Designing a minibinder for a DUF3055 protein

A surface that mixes exposed strand backbone, nonpolar side chains and charged groups poses a chemical problem: a binder must displace water from it without leaving polar atoms short of partners. Here that surface belongs to a DUF3055 domain-containing protein from Bacillaceae, and the binder has 65 residues. All structures and binding effects are computed, not measured, and may be mistaken.

Target sequence: MDIHFLSDVTEQAEVRYISMHTETRRYDVAVLTSPRLEEKNEVVFIDLQGPRYTKINKNHIEDSEYLAHAFNVNEYESDEIYEILNQILNN

Starting binder: SVSSSFSPEERIIVKLVAEAIRRARKLRNGADEDEDEPVVVEDGNGIKVIVVNGKVFIIRSASSN

Modelled complex:
């Protein structure tokens, strides 16, 4: 008797997507969380317009310079992204 | 080196999630808001992502071995 089991590995994650307009531009972003990311105190922050993404440590949110490089944006935009991240991850 | 690193699997999953979200937003713009309509995206390597109403389900097909 041949019984083949498909390994059904279902992993749940959550995504919060947020669209906003600041004084100068629109942002469409998503924050992906999962149990495996939570074990490392990380989230994945996604710029849906790129798309570009990076891991963000909830305890050490990267500075504006890192964010400008990661998302290929100017200093104003990276400061706005930093503020958005702080608001999203604020507990 | 740059600190933020993704495993190969993580890169696939994040790309699929981003694609699924973009498709979900496009569907909402083209139809009445039906927040329960799932979006399914896969990479052909046995990883499938389903996005439904802000929840993400990551399904991995494993080889029988």

Each round makes one swap in the parent sequence, the best binder so far. A swap is carried forward only where stated.

Problem 1. If built, would the p.Ile58Arg variant bind better than the parent sequence?

Solution. Probably not; it is predicted to fall far short. Binder Ile58, in the third strand, makes a backbone hydrogen bond with target Glu11. With arginine, no reliable binding arrangement emerges. Arginine has the same backbone groups, so the likely problem is replacing a nonpolar, strand-favoring side chain with a long, charged one.

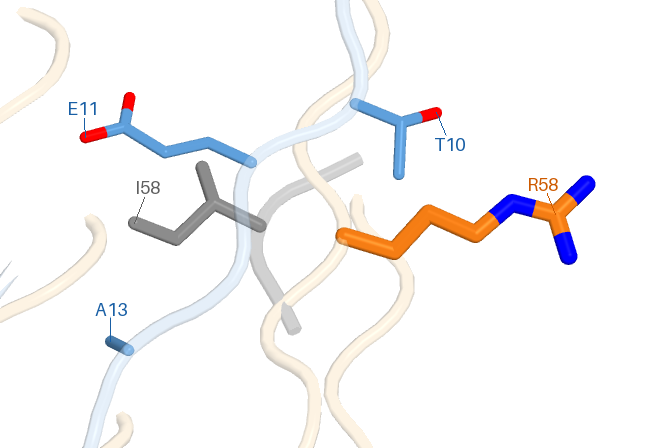
The p.Ile58Arg swap, with the old side chain gray, the new one orange, and target Thr10, Glu11 and Ala13 blue. These views use one predicted model apiece and draw its polar contacts as dashes; some don't hold up in repeat predictions, and the text doesn't count them.

Problem 2. Is the p.Val56Lys variant a weaker or stronger partner for the target?

Solution. Far weaker, by prediction. In the same binder strand, Val56 pairs its backbone with target Ala13 and rests against Ala13 and Val15. The lysine variant cannot be placed with confidence, plausibly because this nonpolar patch offers nothing to offset a charge.

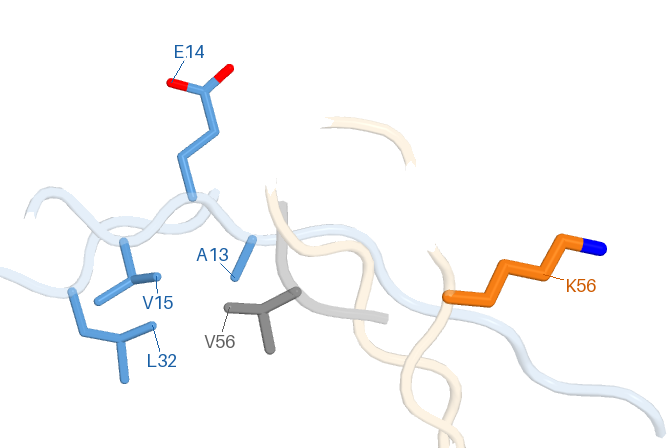
The p.Val56Lys variant laid onto the earlier pose, with target Ala13, Glu14, Val15 and Leu32.

Problem 3. Imagine the parent sequence changed only by p.Ser7Pro. How does its affinity compare?

Solution. Lower affinity is expected. Binder Ser7, in a loop, has no lasting target contact, while proline grazes target Lys55. These contacts do not explain the loss, though proline may restrict the loop's shape.

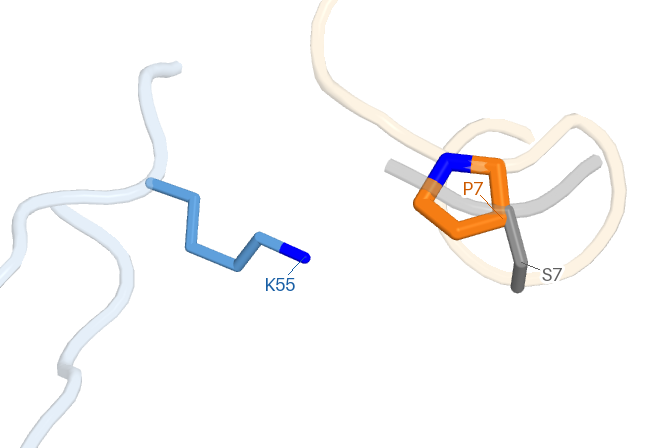
The p.Ser7Pro swap with target Lys55.

Problem 4. Would a binder carrying p.Arg22Lys beat the parent sequence?

Solution. Probably not; they are predicted to be even. Arg22, in the binder's first helix, only brushes target Leu48, Gly50 and Pro51. Lysine still skims Leu48 and Gly50, while binder Arg25 gains contact with target Leu48. Keeping the charge at a lightly engaged position seems to change little.

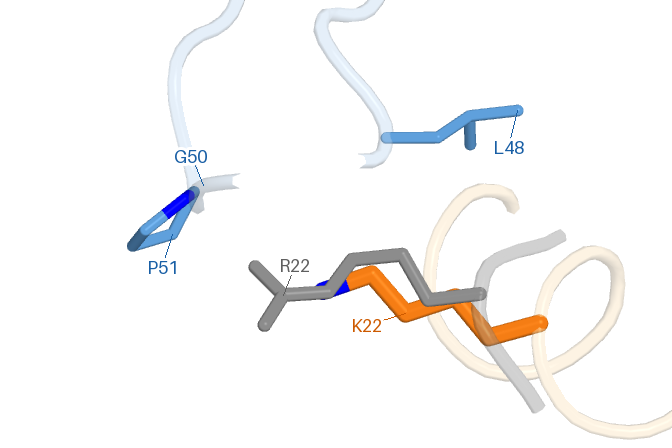
The p.Arg22Lys swap with target Leu48, Gly50 and Pro51.

Problem 5. Does p.Arg60His make a weaker or stronger partner?

Solution. Neither, as modelled. Binder Arg60, in the third strand, pairs its backbone with target Val9 and forms a salt bridge with Glu11, but lies near the target's positive Arg36. Histidine keeps the backbone bond, leans on Val9 and drops both charge interactions. The losses and gains may cancel.

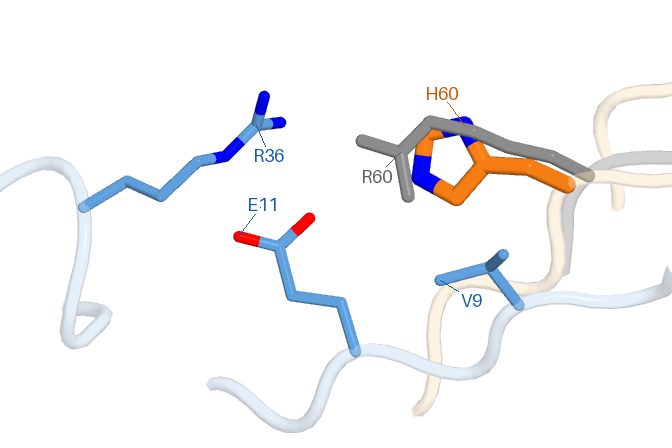
The p.Arg60His swap with target Val9, Glu11 and Arg36.

Problem 6. Suppose the only change is p.Phe6Gln. What happens to affinity?

Solution. Predicted affinity falls sharply. From a binder loop, Phe6 lies against target Val44, Tyr53, Thr54 and Lys55. With glutamine, the modelled complex is uncertain. A flexible polar amide probably cannot cover this strand surface as a broad nonpolar ring does.

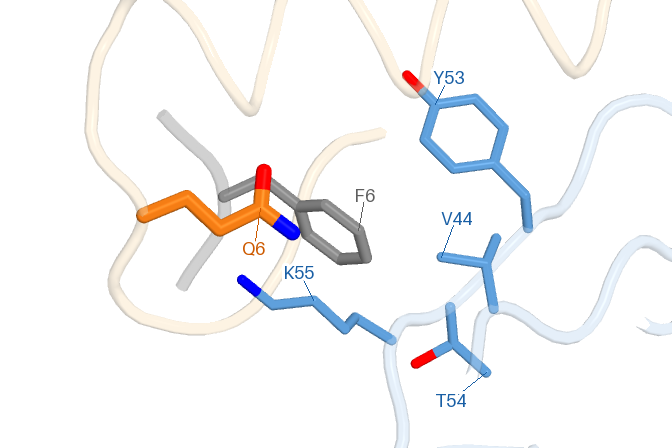
The p.Phe6Gln swap with target Val44, Tyr53, Thr54 and Lys55.

Problem 7. If made, would the p.Ala18Glu variant outdo the parent sequence?

Solution. Probably not; it is expected to bind less well. Ala18, in the binder's first helix, lightly touches target Ile46 and Leu48. The glutamate variant finds no dependable placement, suggesting that a larger, charged group suits these hydrocarbon neighbors poorly.

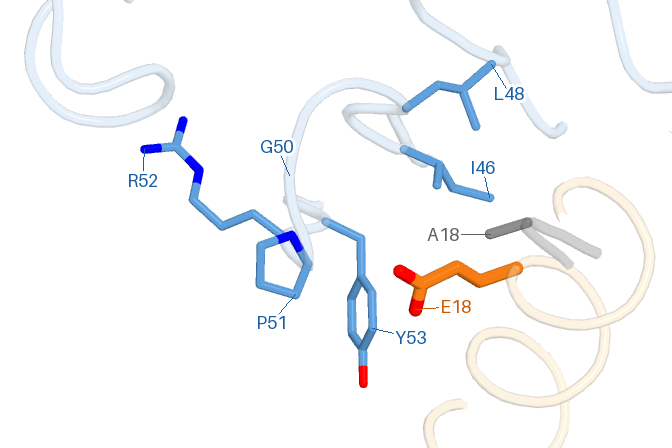
The p.Ala18Glu swap with target residues including Ile46, Leu48 and Tyr53.

Problem 8. Is the p.Arg60Trp variant a weaker or stronger partner?

Solution. Weaker, the prediction suggests. Tryptophan keeps the strand's backbone bond to target Val9 and presses against Val9 and Arg36, but loses the salt bridge to target Glu11. Histidine loses that bridge without a penalty, so tryptophan's bulk is the likelier cause.

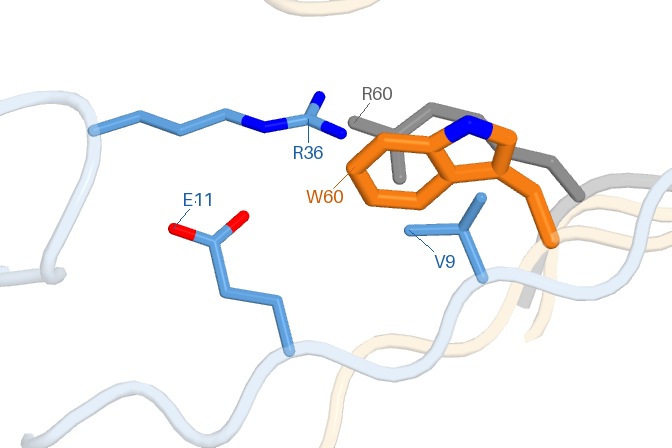
The p.Arg60Trp swap with target Val9, Glu11 and Arg36.

Problem 9. Picture a binder differing only by p.Val14Glu. How does its affinity compare?

Solution. It is computed to be lower. Val14, in the binder's first helix, nestles against target Val44 and Tyr53. With glutamate, the binder's position is unclear. Burying a carboxylate there would presumably strip away its water with little in return.

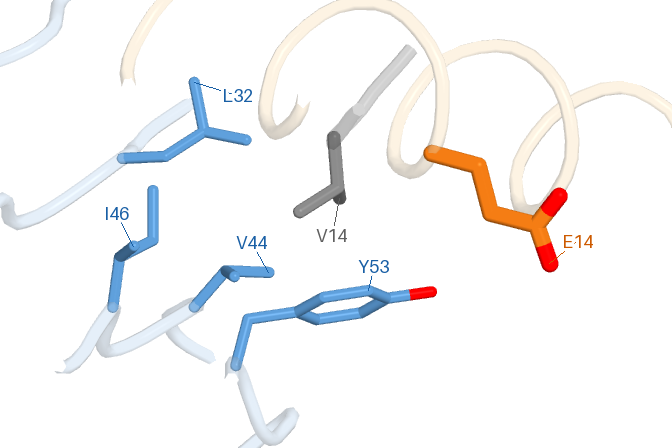
The p.Val14Glu swap with target Leu32, Val44, Ile46 and Tyr53.

Problem 10. Would the p.Phe6Asn variant beat the parent sequence at binding?

Solution. Probably not; it falls short in the prediction. The binder loop gives up the ring that covers target Val44, Tyr53, Thr54 and Lys55, and no trustworthy arrangement results. Like glutamine, asparagine seems too polar and too small to stand in.

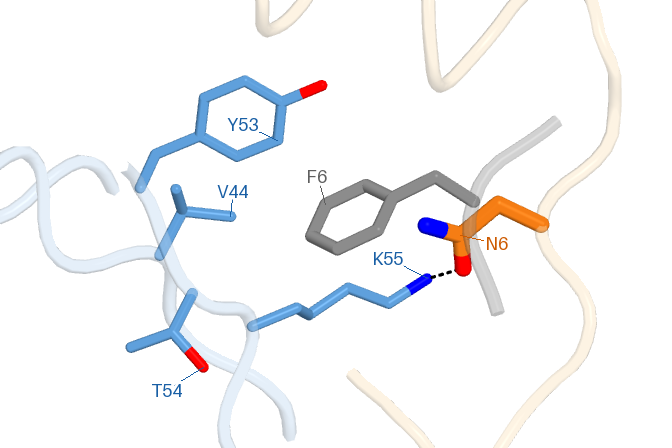
The p.Phe6Asn swap with target Val44, Tyr53, Thr54 and Lys55.

Problem 11. Does p.Arg25Trp make a weaker or stronger partner?

Solution. Far stronger, by prediction. Arg25, in the binder's first helix, forms a salt bridge with target Asp28 but sits near the like charge of target Arg26. Tryptophan instead lies against target Tyr17, Asp28 and Leu48. Covering that surface and removing the repulsion probably outweigh the lost bridge. Elsewhere, binder Arg22 settles against target Pro51 and gains hydrogen bonds to the Pro51 and Arg52 backbone, while binder Val14 loses contact with target Val44. This variant becomes the parent sequence.

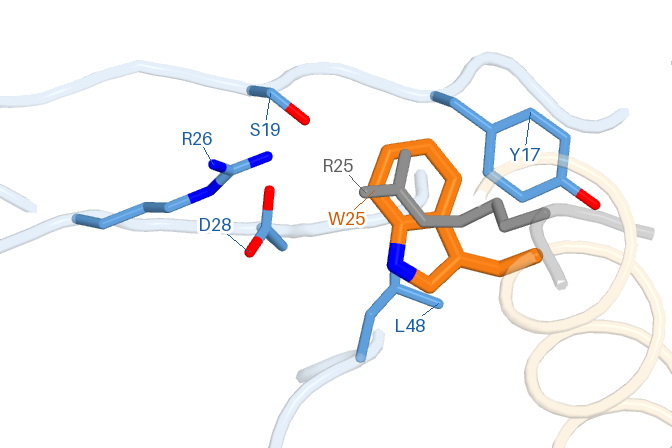
The p.Arg25Trp swap with target Tyr17, Ser19, Arg26, Asp28 and Leu48.

Problem 12. Imagine this parent sequence changed only by p.Val2Asn. How does its affinity compare?

Solution. Expected affinity is roughly unchanged. Val2, in the binder's opening loop, just grazes target Tyr66, and asparagine makes no persistent contact. There appears to be little to lose here.

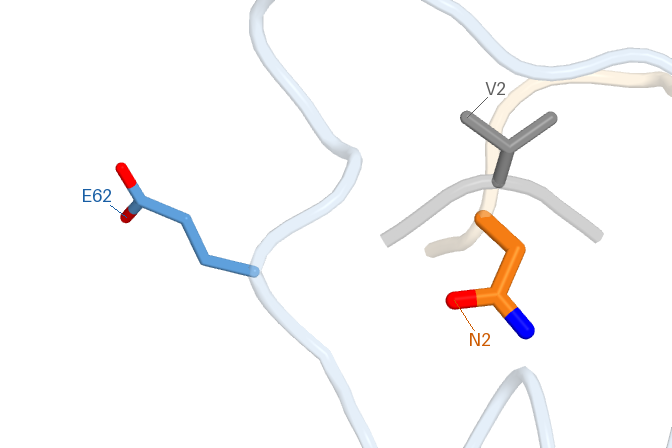
The p.Val2Asn swap with target Glu62.

Problem 13. With binder Trp25 in place, would p.Arg22Lys improve on the parent sequence?

Solution. Probably not; they are modelled as even. From the helix, binder Arg22 now hydrogen-bonds to the backbone of target Asp47, Gly50, Pro51 and Arg52, and rests on Leu48 and Pro51. Lysine retains only the bond to Gly50, while the backbone of binder Ile21 gains one to target Tyr17. Arginine's elaborate network apparently matters less than it looks.

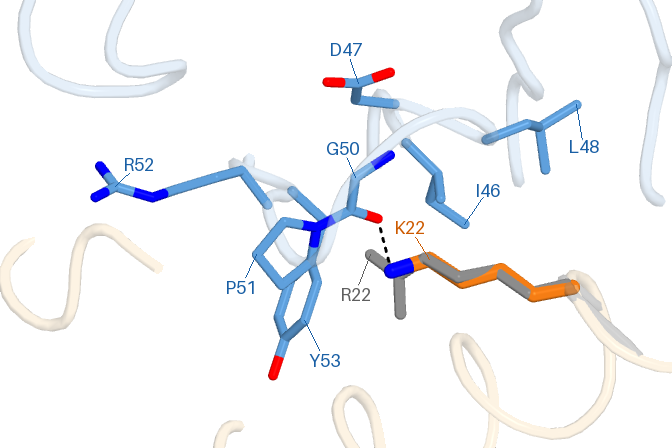
The p.Arg22Lys swap with target residues including Asp47, Leu48, Gly50, Pro51 and Arg52.

Problem 14. Is the p.Arg60Ile variant a weaker or stronger partner?

Solution. Neither, as computed. Isoleucine, well suited to strands, preserves the backbone bond to target Val9 and gives up the salt bridge to target Glu11. Binder Val2 also picks up contact with target His69. Again the bridge looks dispensable.

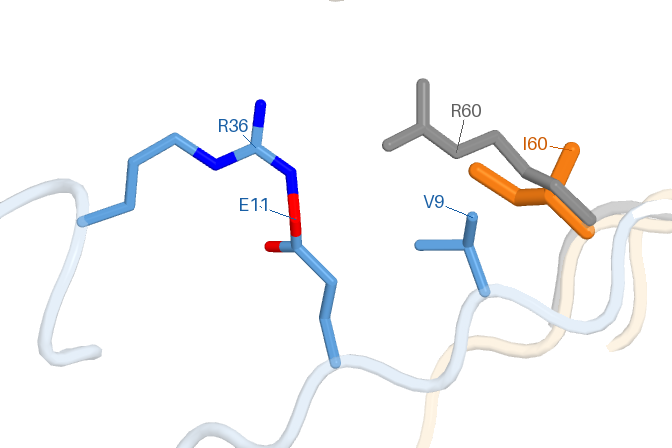
The p.Arg60Ile swap with target Val9, Glu11 and Arg36.

Problem 15. Suppose the only change is p.Gly54Thr. What happens to affinity?

Solution. Higher affinity is predicted. In this binder loop, glycine and threonine make the same backbone bond with target Val15. The backbone of neighboring binder Asn53 gains a hydrogen bond to target Tyr17, although binder Ile21 loses contact with that tyrosine and binder Glu10 comes near the like charge of target Glu42. Threonine is less flexible than glycine and may steady the approach to the third strand. This variant becomes the parent sequence.

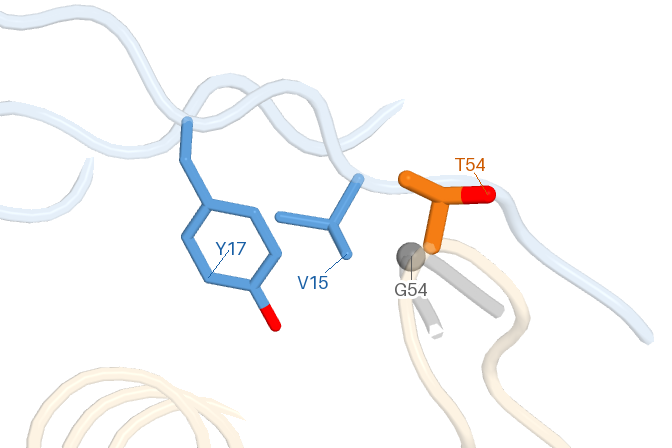
The p.Gly54Thr swap with target Val15 and Tyr17.

Problem 16. If built into the current parent sequence, would p.Phe6Gln improve binding?

Solution. Probably not; it is predicted to fall short. Glutamine keeps none of the ring's contacts with target Val44, Tyr53, Thr54 and Lys55. Binder Glu10 shifts its salt bridge from target Lys55 to Arg36 and leaves target Glu42, while binder Ala62 loses its backbone bond to target Ser7. New contacts from binder Ile21 to target Ile46 and from binder Thr54 to target Tyr17 seem unable to compensate.

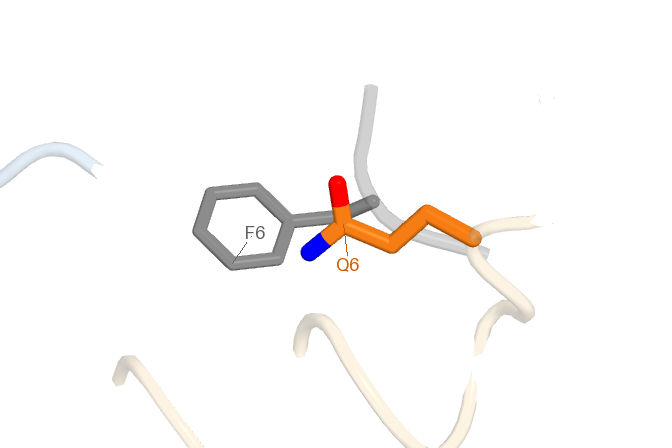
The p.Phe6Gln swap, with the old binder laid onto the new pose and no target residue near enough to draw.

Problem 17. Does p.Phe57Trp make a weaker or stronger partner?

Solution. Neither, the prediction suggests. Either ring on the binder's third strand rests against target Gln12, and binder Thr54 gains contact with target Tyr17. The larger ring finds no new partner, which may explain the tie.

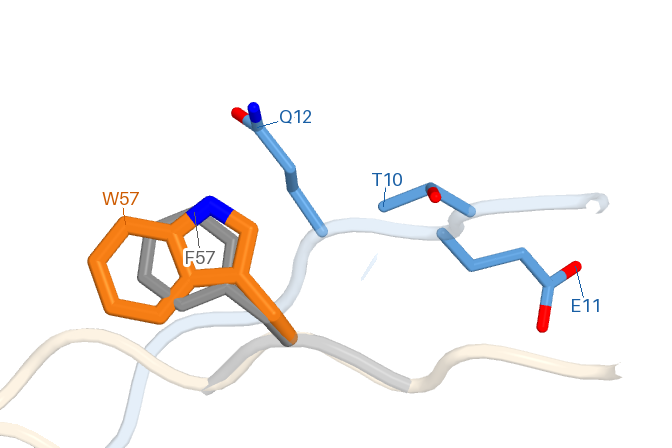
The p.Phe57Trp swap with target Thr10, Glu11 and Gln12.

The best design overall carries p.Arg25Trp + p.Gly54Thr and is predicted to bind far better than the starting binder.

Final binder: SVSSSFSPEERIIVKLVAEAIRRAWKLRNGADEDEDEPVVVEDGNGIKVIVVNTKVFIIRSASSN

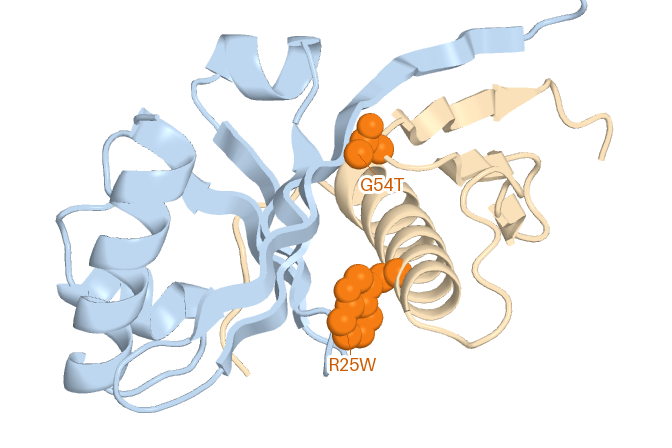
The final complex, with the target pale blue, the binder pale orange, and side chains that differ from the start as orange spheres.

The predictions favor a binder that combines backbone pairing with nonpolar coverage. Binder positions 54, 56, 58, 60 and 62 pair with target Val15, Ala13, Glu11, Val9 and Ser7, respectively. Along this stretch they favor threonine over glycine at 54, and branched nonpolar side chains over long positive ones at 56 and 58. On the binder helix, they favor small nonpolar residues at 14 and 18, facing target Tyr53 and Ile46, and tryptophan at 25, against target Tyr17 and Leu48. In the opening loop, they favor keeping binder Phe6 over target Val44 and Tyr53.

There is more latitude at binder positions 2 (valine or asparagine), 22 (arginine or lysine), 57 (phenylalanine or tryptophan) and 60 (arginine, histidine or isoleucine). The predictions argue against polar amides at 6, proline at 7, glutamate at 14 or 18, positive charge at 56 or 58, and tryptophan at 60.